# Tuning a minibinder against the tail terminator

The target is the tail terminator protein.

Target sequence: MTYPLAEPDVCVIARRDLIGMLAARGVTLPWYISEVPAVRPADNRFVVIEQLDTRRPTDFAADVMVQFRVYHPDSRECRRIATLINALVPTLPAGFEIQSTDHMGGPTEQPDPDVPEARRWLVTWWLTAMCEPV

Starting binder: MEDKYKIKVKADPKGGALFLIDKNGKEFPLRLRPGKKKEAIRYIEKLKESLSDNISKENKEIINKFIKELK

The predicted pose of the binder on its target:
């Protein structure tokens, strides 16, 4: 019996682990996958995590480009949270699902015209994960 | 044989790592969650089957030995 191999949902994995790591450091805010929700947190403090690209360097592993978009009304605090995420991403392989990380870009500020009430800072990384039999 | 995936077992601070090596020689560590031994064995067996045409008999035996030692 032969199983096709599919890339895992790296955004779900990274979100779960980073929420825990941030909470341990006193930073708690909602995280959404792919898009800003229709009803945003009233304080405009949240993170959107999105898969920007994926590639299969081999049949059993995937490289997934993941972007963390941090929203906060205060630019200095937004940058602080983005910087903390950027420091924590390289520690993801200490878990068991992300095999390696490679920095792509950020932290850098890029306003979101659809959310003018908040500042937005971006962090982007390649995350490597083993594919799963499906 | 040169076009097949290779298997390496080497010491890892997290305990006993299996590395899958692609056709270009890039190494991918297989990290297994502690306390999830049955699930890890099942995963490795399915992975071996999925890659079967690209893993030599010798390297399949390395995987089988690794599974046996996990049990």
């Amino acid at each position: 019996m032969t199983y096709p191999l599919a890339e895992p949902d790296v955004c779900v994995i990274a979100r779960r682990d980073l929420i825990g790591m941030l909470a341990a450091r006193g930073v708690t805010l909602p995280w959404y996958i792919s898009e800003v929700p229709a009803v945003r947190p009233a304080d405009n403090r949240f993170v959107v995590i999105e898969q920007l690209d994926t590639r299969r360097p081999t049949d059993f592993a995937a490289d997934v480009m993941v972007q963390f978009r941090v929203y906060h009304p205060d630019s200095r605090e937004c940058r602080r949270i983005a910087t903390l995420i950027n420091a924590l991403v390289p520690t993801l392989p200490a878990g068991f699902e992300i095999q390696s990380t490679d920095h792509m870009g950020g932290p850098t500020e890029q306003p979101d015209p659809d959310v003018p009430e908040a500042r937005r800072w971006l962090v982007t990384w390649w995350l490597t994960a083993m594919c799963e039999p499906v | 044989m040169e076009d097949k995936y290779k298997i390496k077992v080497k010491a890892d601070p997290k305990g006993g790592a299996l590395f899958l090596i692609d056709k270009n020689g890039k190494e991918f560590p297989l990290r297994l969650r502690p306390g999830k031994k049955k699930e890890a064995i099942r995963y490795i067996e399915k992975l071996k089957e999925s890659l079967s045409d690209n893993i030599s008999k010798e390297n399949k035996e390395i995987i089988n030995k690794f599974i046996k030692e996990l049990k």

All structures and outcomes here are computed, not measured: each effect on binding is inferred from a predicted complex and an assessment of its interface.

## The loop after the third strand, and the helix

The first mutant puts leucine in place of the binder's Arg33, and it ranks lower than the starting design. This loop arginine lies against the target's Phe96 and forms a salt bridge with Glu97, although it also sits near the like-charged Arg16. Leucine keeps neither contact and only grazes the target's Ala94. The salt bridge and packing appear to be worth more than relief from the nearby positive charge, so the starting design remains the incumbent, the best design so far.

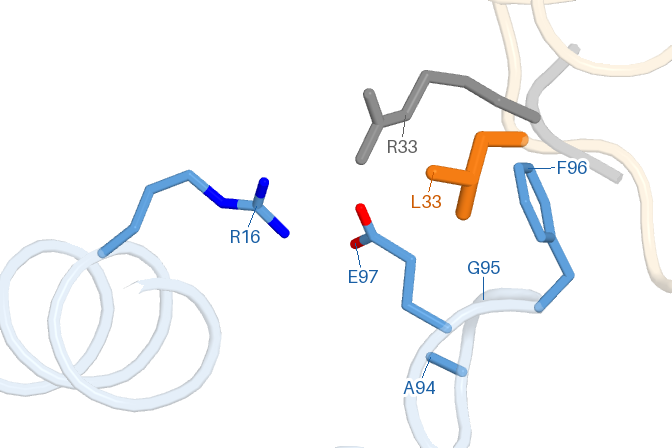
Leucine in place of Arg33 near the target's Arg16, Ala94, Phe96 and Glu97, with the old side chain gray, the new one orange and target residues blue. Throughout, dashed lines are the polar contacts of just the one model drawn; the text follows the consensus of the predictions, so the two can differ.

Arginine in place of Glu39, in the binder's helix, leaves the ranking essentially unchanged. Neither side chain makes a lasting contact with the target, which probably explains why reversing the charge matters so little. Glu39 stays.

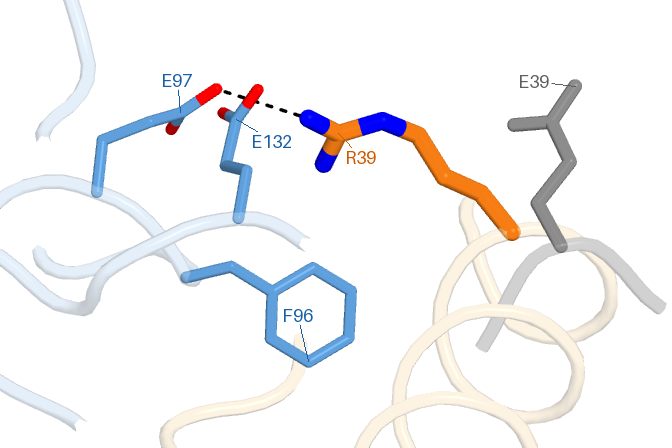
Arginine in place of Glu39, with the target's Phe96, Glu97 and Glu132.

Further along the helix, glutamine in place of Leu47 is strongly disfavored by the calculation. Leucine packs against the target's Leu5, whereas the mutant cannot be placed on the target with confidence. A polar amide is probably a poor substitute in this hydrophobic contact, and the change is dropped.

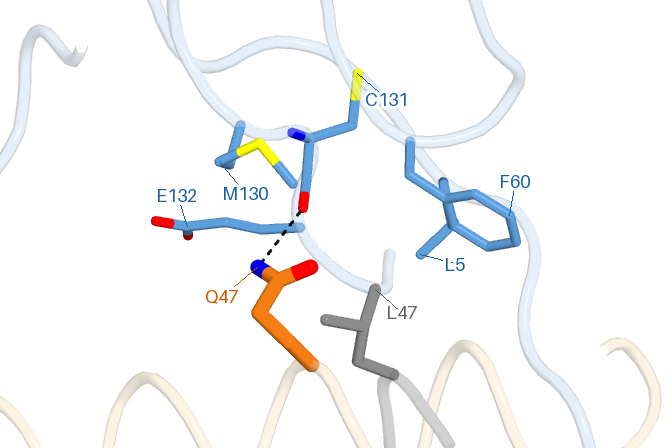
Glutamine in place of Leu47, with the target's Leu5, Phe60 and Met130.

## The third strand and its surroundings

Two changes come together next, tyrosine in place of Phe28 and isoleucine in place of Glu49, and the mutant ranks higher. On the binder's third strand, tyrosine preserves the ring's packing against the target's Thr58, Phe60 and Ala61, while exchanging Thr128 for Met130. In the helix, glutamate only brushes the target's Met1 and Thr2, but isoleucine rests on Tyr3, a good partner for a branched hydrophobic side chain. The binder's Lys4 also gains a salt bridge to the target's Asp59. Neither change is tested alone, so the gain belongs to the pair, and both enter the new incumbent.

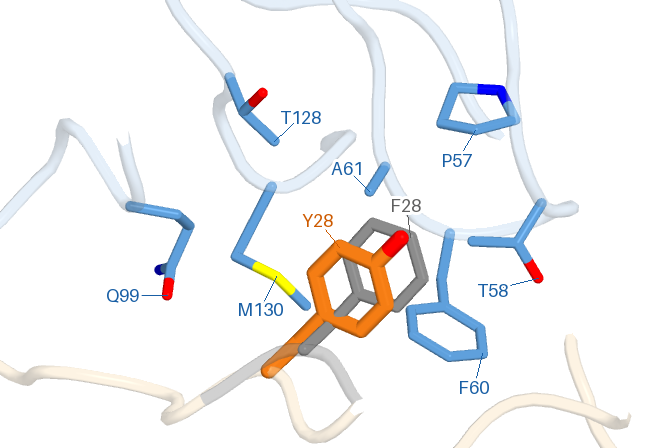
Tyrosine in place of Phe28, with the target's Thr58, Phe60, Ala61, Thr128 and Met130.

With leucine in place of Arg31, predicted binding stays about level. In the incumbent, this loop arginine packs on the target's Phe96 and donates a hydrogen bond to the backbone of Ile98. Leucine retains only the packing, which suggests that the hydrogen bond adds little overall. The arginine is kept.

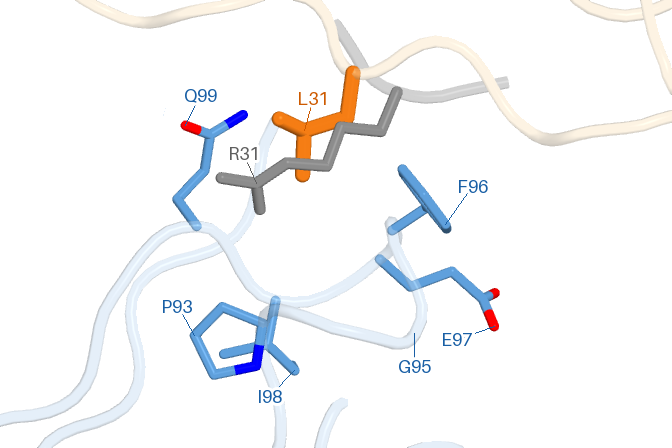
Leucine in place of Arg31, with the target's Phe96, Ile98 and Gln99.

Alanine in place of Leu47 is predicted to destabilize the complex severely. The contact with the target's Leu5 is again at stake, and again no reliable binding arrangement emerges. Alanine is nonpolar but short, while glutamine is long but polar, so the position seems to need both bulk and hydrophobicity. Leu47, which may also support the binder's own fold, is retained.

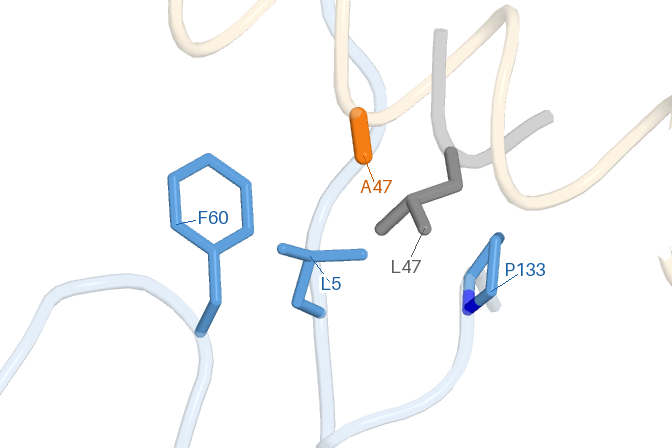
Alanine in place of Leu47, with the target's Leu5, Phe60 and Pro133.

The calculation favors arginine in place of Pro29, on the third strand. Proline contributes only a backbone hydrogen bond to the target's Gln99. Arginine keeps that bond, packs against Gln99, bonds to its side chain, and reaches the backbone of the target's Pro93, Ile98 and Gln99. Backbone carbonyls are good acceptors for a guanidinium group, and this network probably underlies the gain. Next door, the binder's Tyr28 adds packing on the target's Gln99 and Thr128. This mutant becomes the incumbent.

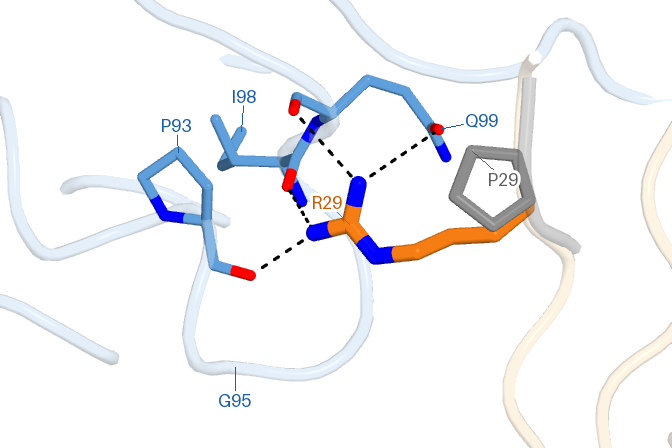
Arginine in place of Pro29, with the target's Pro93, Gly95, Ile98 and Gln99.

## The helix and the loops around the target's Phe96

Tried on this newer background, arginine in place of Glu39 makes no appreciable difference to the ranking. The position still has no stable partner on the target. Elsewhere, the binder's Tyr5 loses the target's Asp59 and Phe60 while the binder's Ile7 picks up Phe60, but these shifts bring no net benefit and the change is set aside.

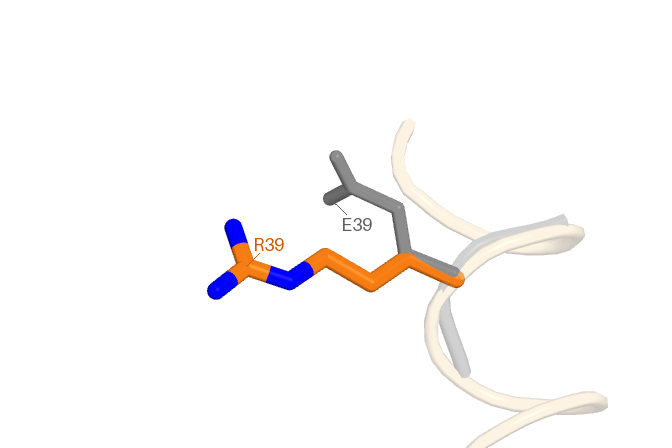
Arginine in place of Glu39, with no target residue close enough to be drawn.

A mutant with proline in place of Arg31 and glutamine in place of Asn54 ranks about level with the incumbent. Arg31 by now hydrogen bonds to the target's backbone at Pro93, Ala94 and Gly95, besides packing on Phe96. Proline gives these up and packs on the target's Met130, while the binder's Arg29 takes over the Gly95 bond and loses some bonding to Gln99. Either amide at loop position 54 only skims the target's Asp59. Like the earlier leucine, this suggests that Arg31 is replaceable, but neither change is adopted.

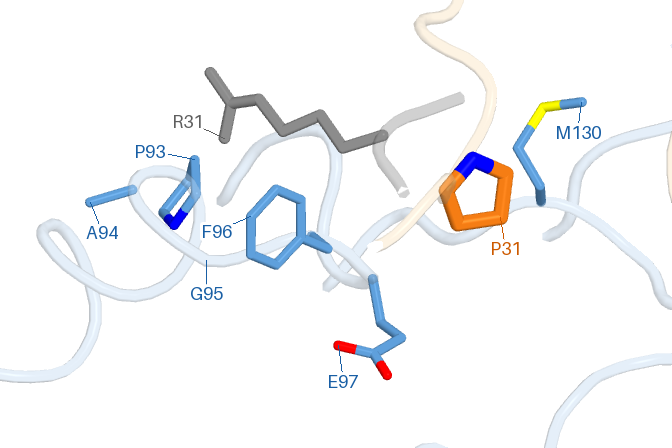
Proline in place of Arg31, with the target's Pro93, Ala94, Gly95, Phe96 and Met130.

Methionine in place of Lys14, in another binder loop, is neither favored nor disfavored. Lysine bonds to the backbone of the target's Ala94 and lies against Gly95 and Phe96. Methionine keeps just the Phe96 contact, so a long nonpolar chain seems to serve about as well. The incumbent keeps its lysine.

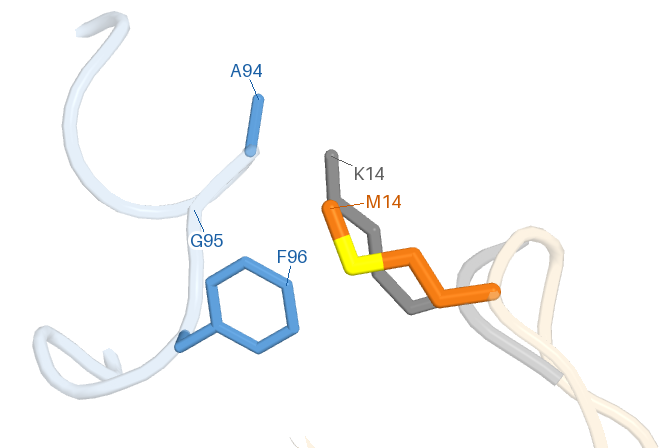
Methionine in place of Lys14, with the target's Ala94, Gly95 and Phe96.

Arginine in place of Leu32 is predicted to weaken binding. Both residues make only glancing contact with the target's Phe96, so direct contacts do not explain the result. However, the binder's Arg29 loses its bonds to the backbone of the target's Pro93 and Ile98, and the binder's Asp22 leaves the target's Thr58. Leucine may help hold the loop and neighboring strands in position, and it stays.

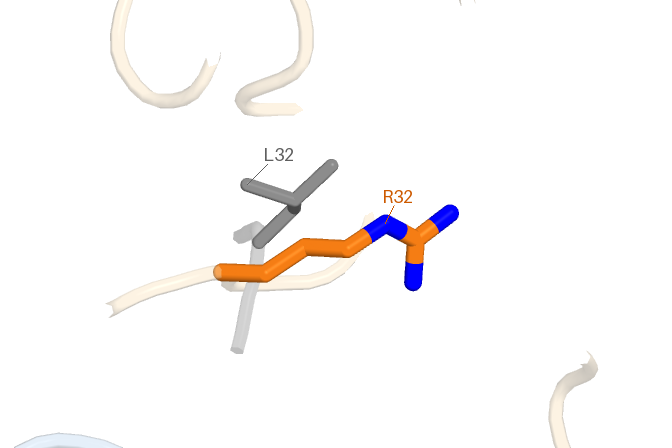
Arginine in place of Leu32, with no target residue near enough to appear.

## The target's Phe60 and Glu97

Combining valine in place of Asp22 with alanine in place of Leu51 gives a mutant that ranks far lower. In the incumbent, Asp22 on the second strand packs against the target's Thr58, and Leu51 in the helix packs against Phe60. The mutant yields no trustworthy model of the complex. Lost hydrophobic bulk beside Phe60 is one plausible cause and a disturbed strand is another. The two cannot be separated, and both changes are discarded.

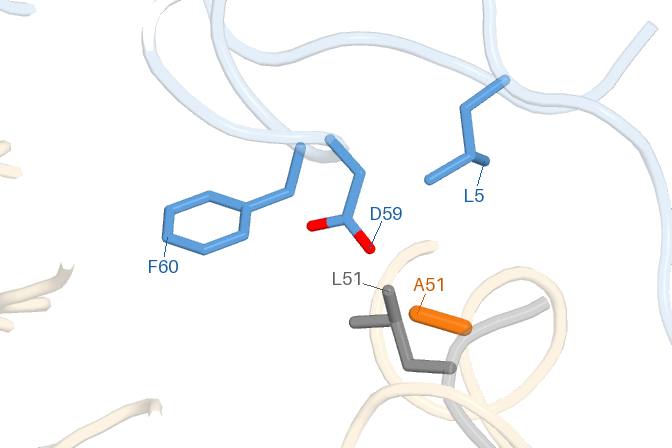
Alanine in place of Leu51, with the target's Leu5, Asp59 and Phe60.

Alanine in place of Leu20, together with glutamate in place of Lys26, is predicted to weaken binding greatly. On the second strand, alanine still touches the target's Phe60, though it offers less surface than leucine. On the third, lysine's faint contact with the target's Ser100 disappears. The binder's Arg29 also loses its bonds to the backbone of the target's Pro93, Ile98 and Gln99, hinting that the strands sit differently. Either change could be responsible, and neither is carried forward.

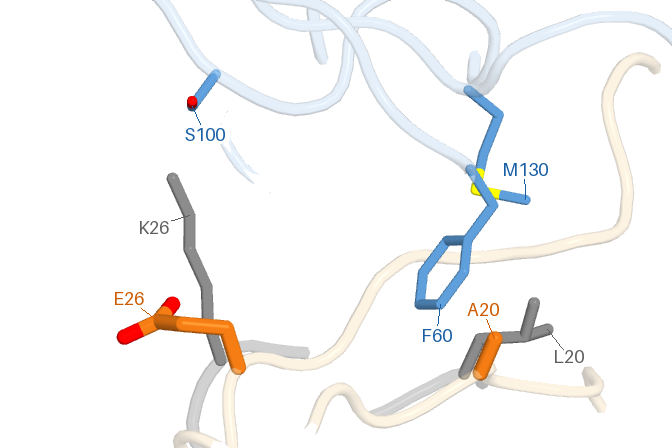
Alanine in place of Leu20 and glutamate in place of Lys26, with the target's Phe60, Ser100 and Met130.

Proline in place of Arg33 drops the design far below the incumbent. Proline still packs on the target's Phe96 but cannot form the salt bridge to Glu97. The binder's Arg29 and Arg31 also lose hydrogen bonds, to the target's Gln99 and Gly95 respectively, perhaps because proline constrains the loop. Both replacements tried here lose the salt bridge and rank lower, which points to that charge pair as a reason to keep Arg33.

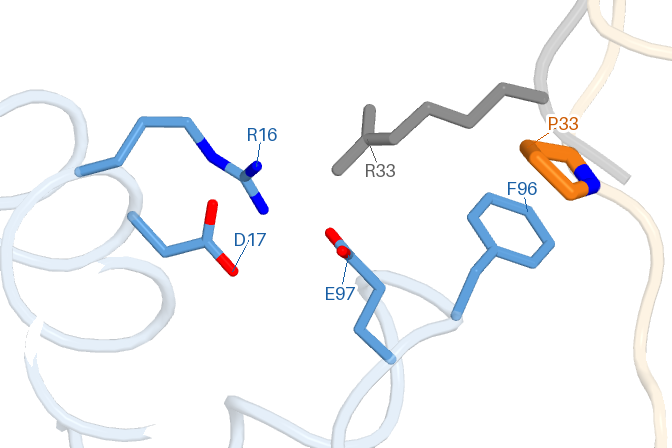
Proline in place of Arg33, with the target's Arg16, Asp17, Phe96 and Glu97.

## The rim and center of the interface

Asparagine in place of the binder's Gly16 is predicted to stabilize the complex. Neither residue at this loop position holds a contact with the target. The only shift is that the target's Met130 now packs against the binder's Leu20 instead of Tyr28, which does not readily account for the gain. Asparagine tolerates many of the turn conformations that glycine adopts while being less flexible, so it may steady the loop. It joins the incumbent.

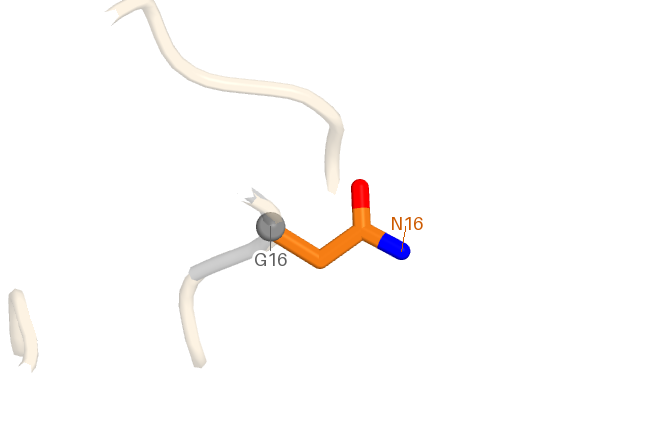
Asparagine in place of Gly16, with no target residue within drawing range.

The calculation disfavors isoleucine in place of Lys46, in the helix. Both side chains pack against the target's Tyr3 and Pro133, so the local contacts offer no clear explanation. Elsewhere, the binder's Tyr43 loses the target's Glu132, and the target's Met130 passes from Leu20 back to Tyr28. A flexible lysine may suit this spot better than a stiff, branched residue, and Lys46 remains.

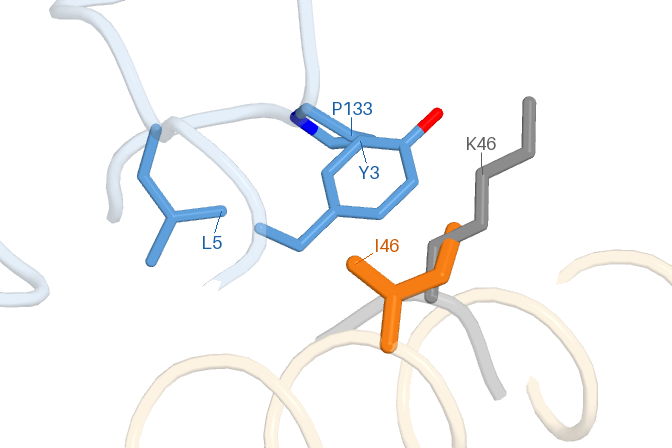
Isoleucine in place of Lys46, with the target's Tyr3, Leu5 and Pro133.

With leucine in place of Tyr28, the mutant ranks much lower. Tyrosine spans the target's Thr58, Phe60, Ala61, Gln99 and Thr128, whereas leucine reaches only Phe60 and Met130. The binder shifts on the target, and its Arg29 loses the bond to the backbone of the target's Ile98. Since phenylalanine also covers much of this patch, a broad aromatic ring seems to be what matters. Tyr28 is kept.

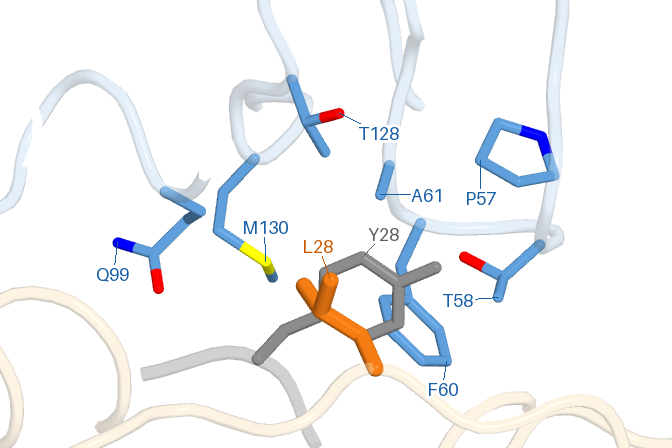
Leucine in place of Tyr28, with the target's Thr58, Phe60, Ala61, Gln99, Thr128 and Met130.

## The whole interface

The best design carries asparagine in place of Gly16, tyrosine in place of Phe28, arginine in place of Pro29 and isoleucine in place of Glu49. It ranks far higher than the starting design, and its interface is predicted with confidence.

Final binder: MEDKYKIKVKADPKGNALFLIDKNGKEYRLRLRPGKKKEAIRYIEKLKISLSDNISKENKEIINKFIKELK

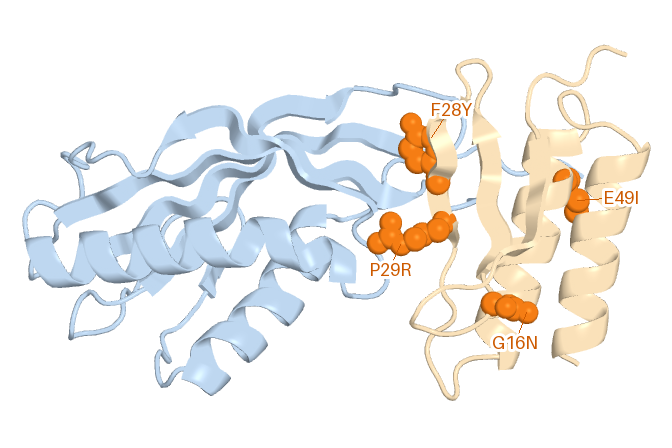
The final complex, with the target pale blue, the binder pale orange and the side chains that differ from the start as orange spheres.

Against this target, the predictions favor a hydrophobic center. Binder position 28 needs an aromatic ring on the patch around the target's Phe60, and position 47 needs a bulky nonpolar residue such as leucine against the target's Leu5. The binder's Leu20 and Leu51 also cover Phe60, and its Ile49 covers the target's Tyr3, though the evidence for each comes from paired changes.

Beside this center, the predictions favor arginine at position 29 to bond with the target's backbone from Pro93 to Gln99, and arginine at 33 to pair with the target's Glu97. They also prefer Asn16, Leu32 and Lys46 in the binder, for reasons the direct contacts leave open. Positions 14, 31 and 39 tolerate the replacements tried. The changes to avoid are those that shrink the central hydrophobic residues or make them polar, remove the salt bridge at 33, or pull Arg29 away from the target's backbone.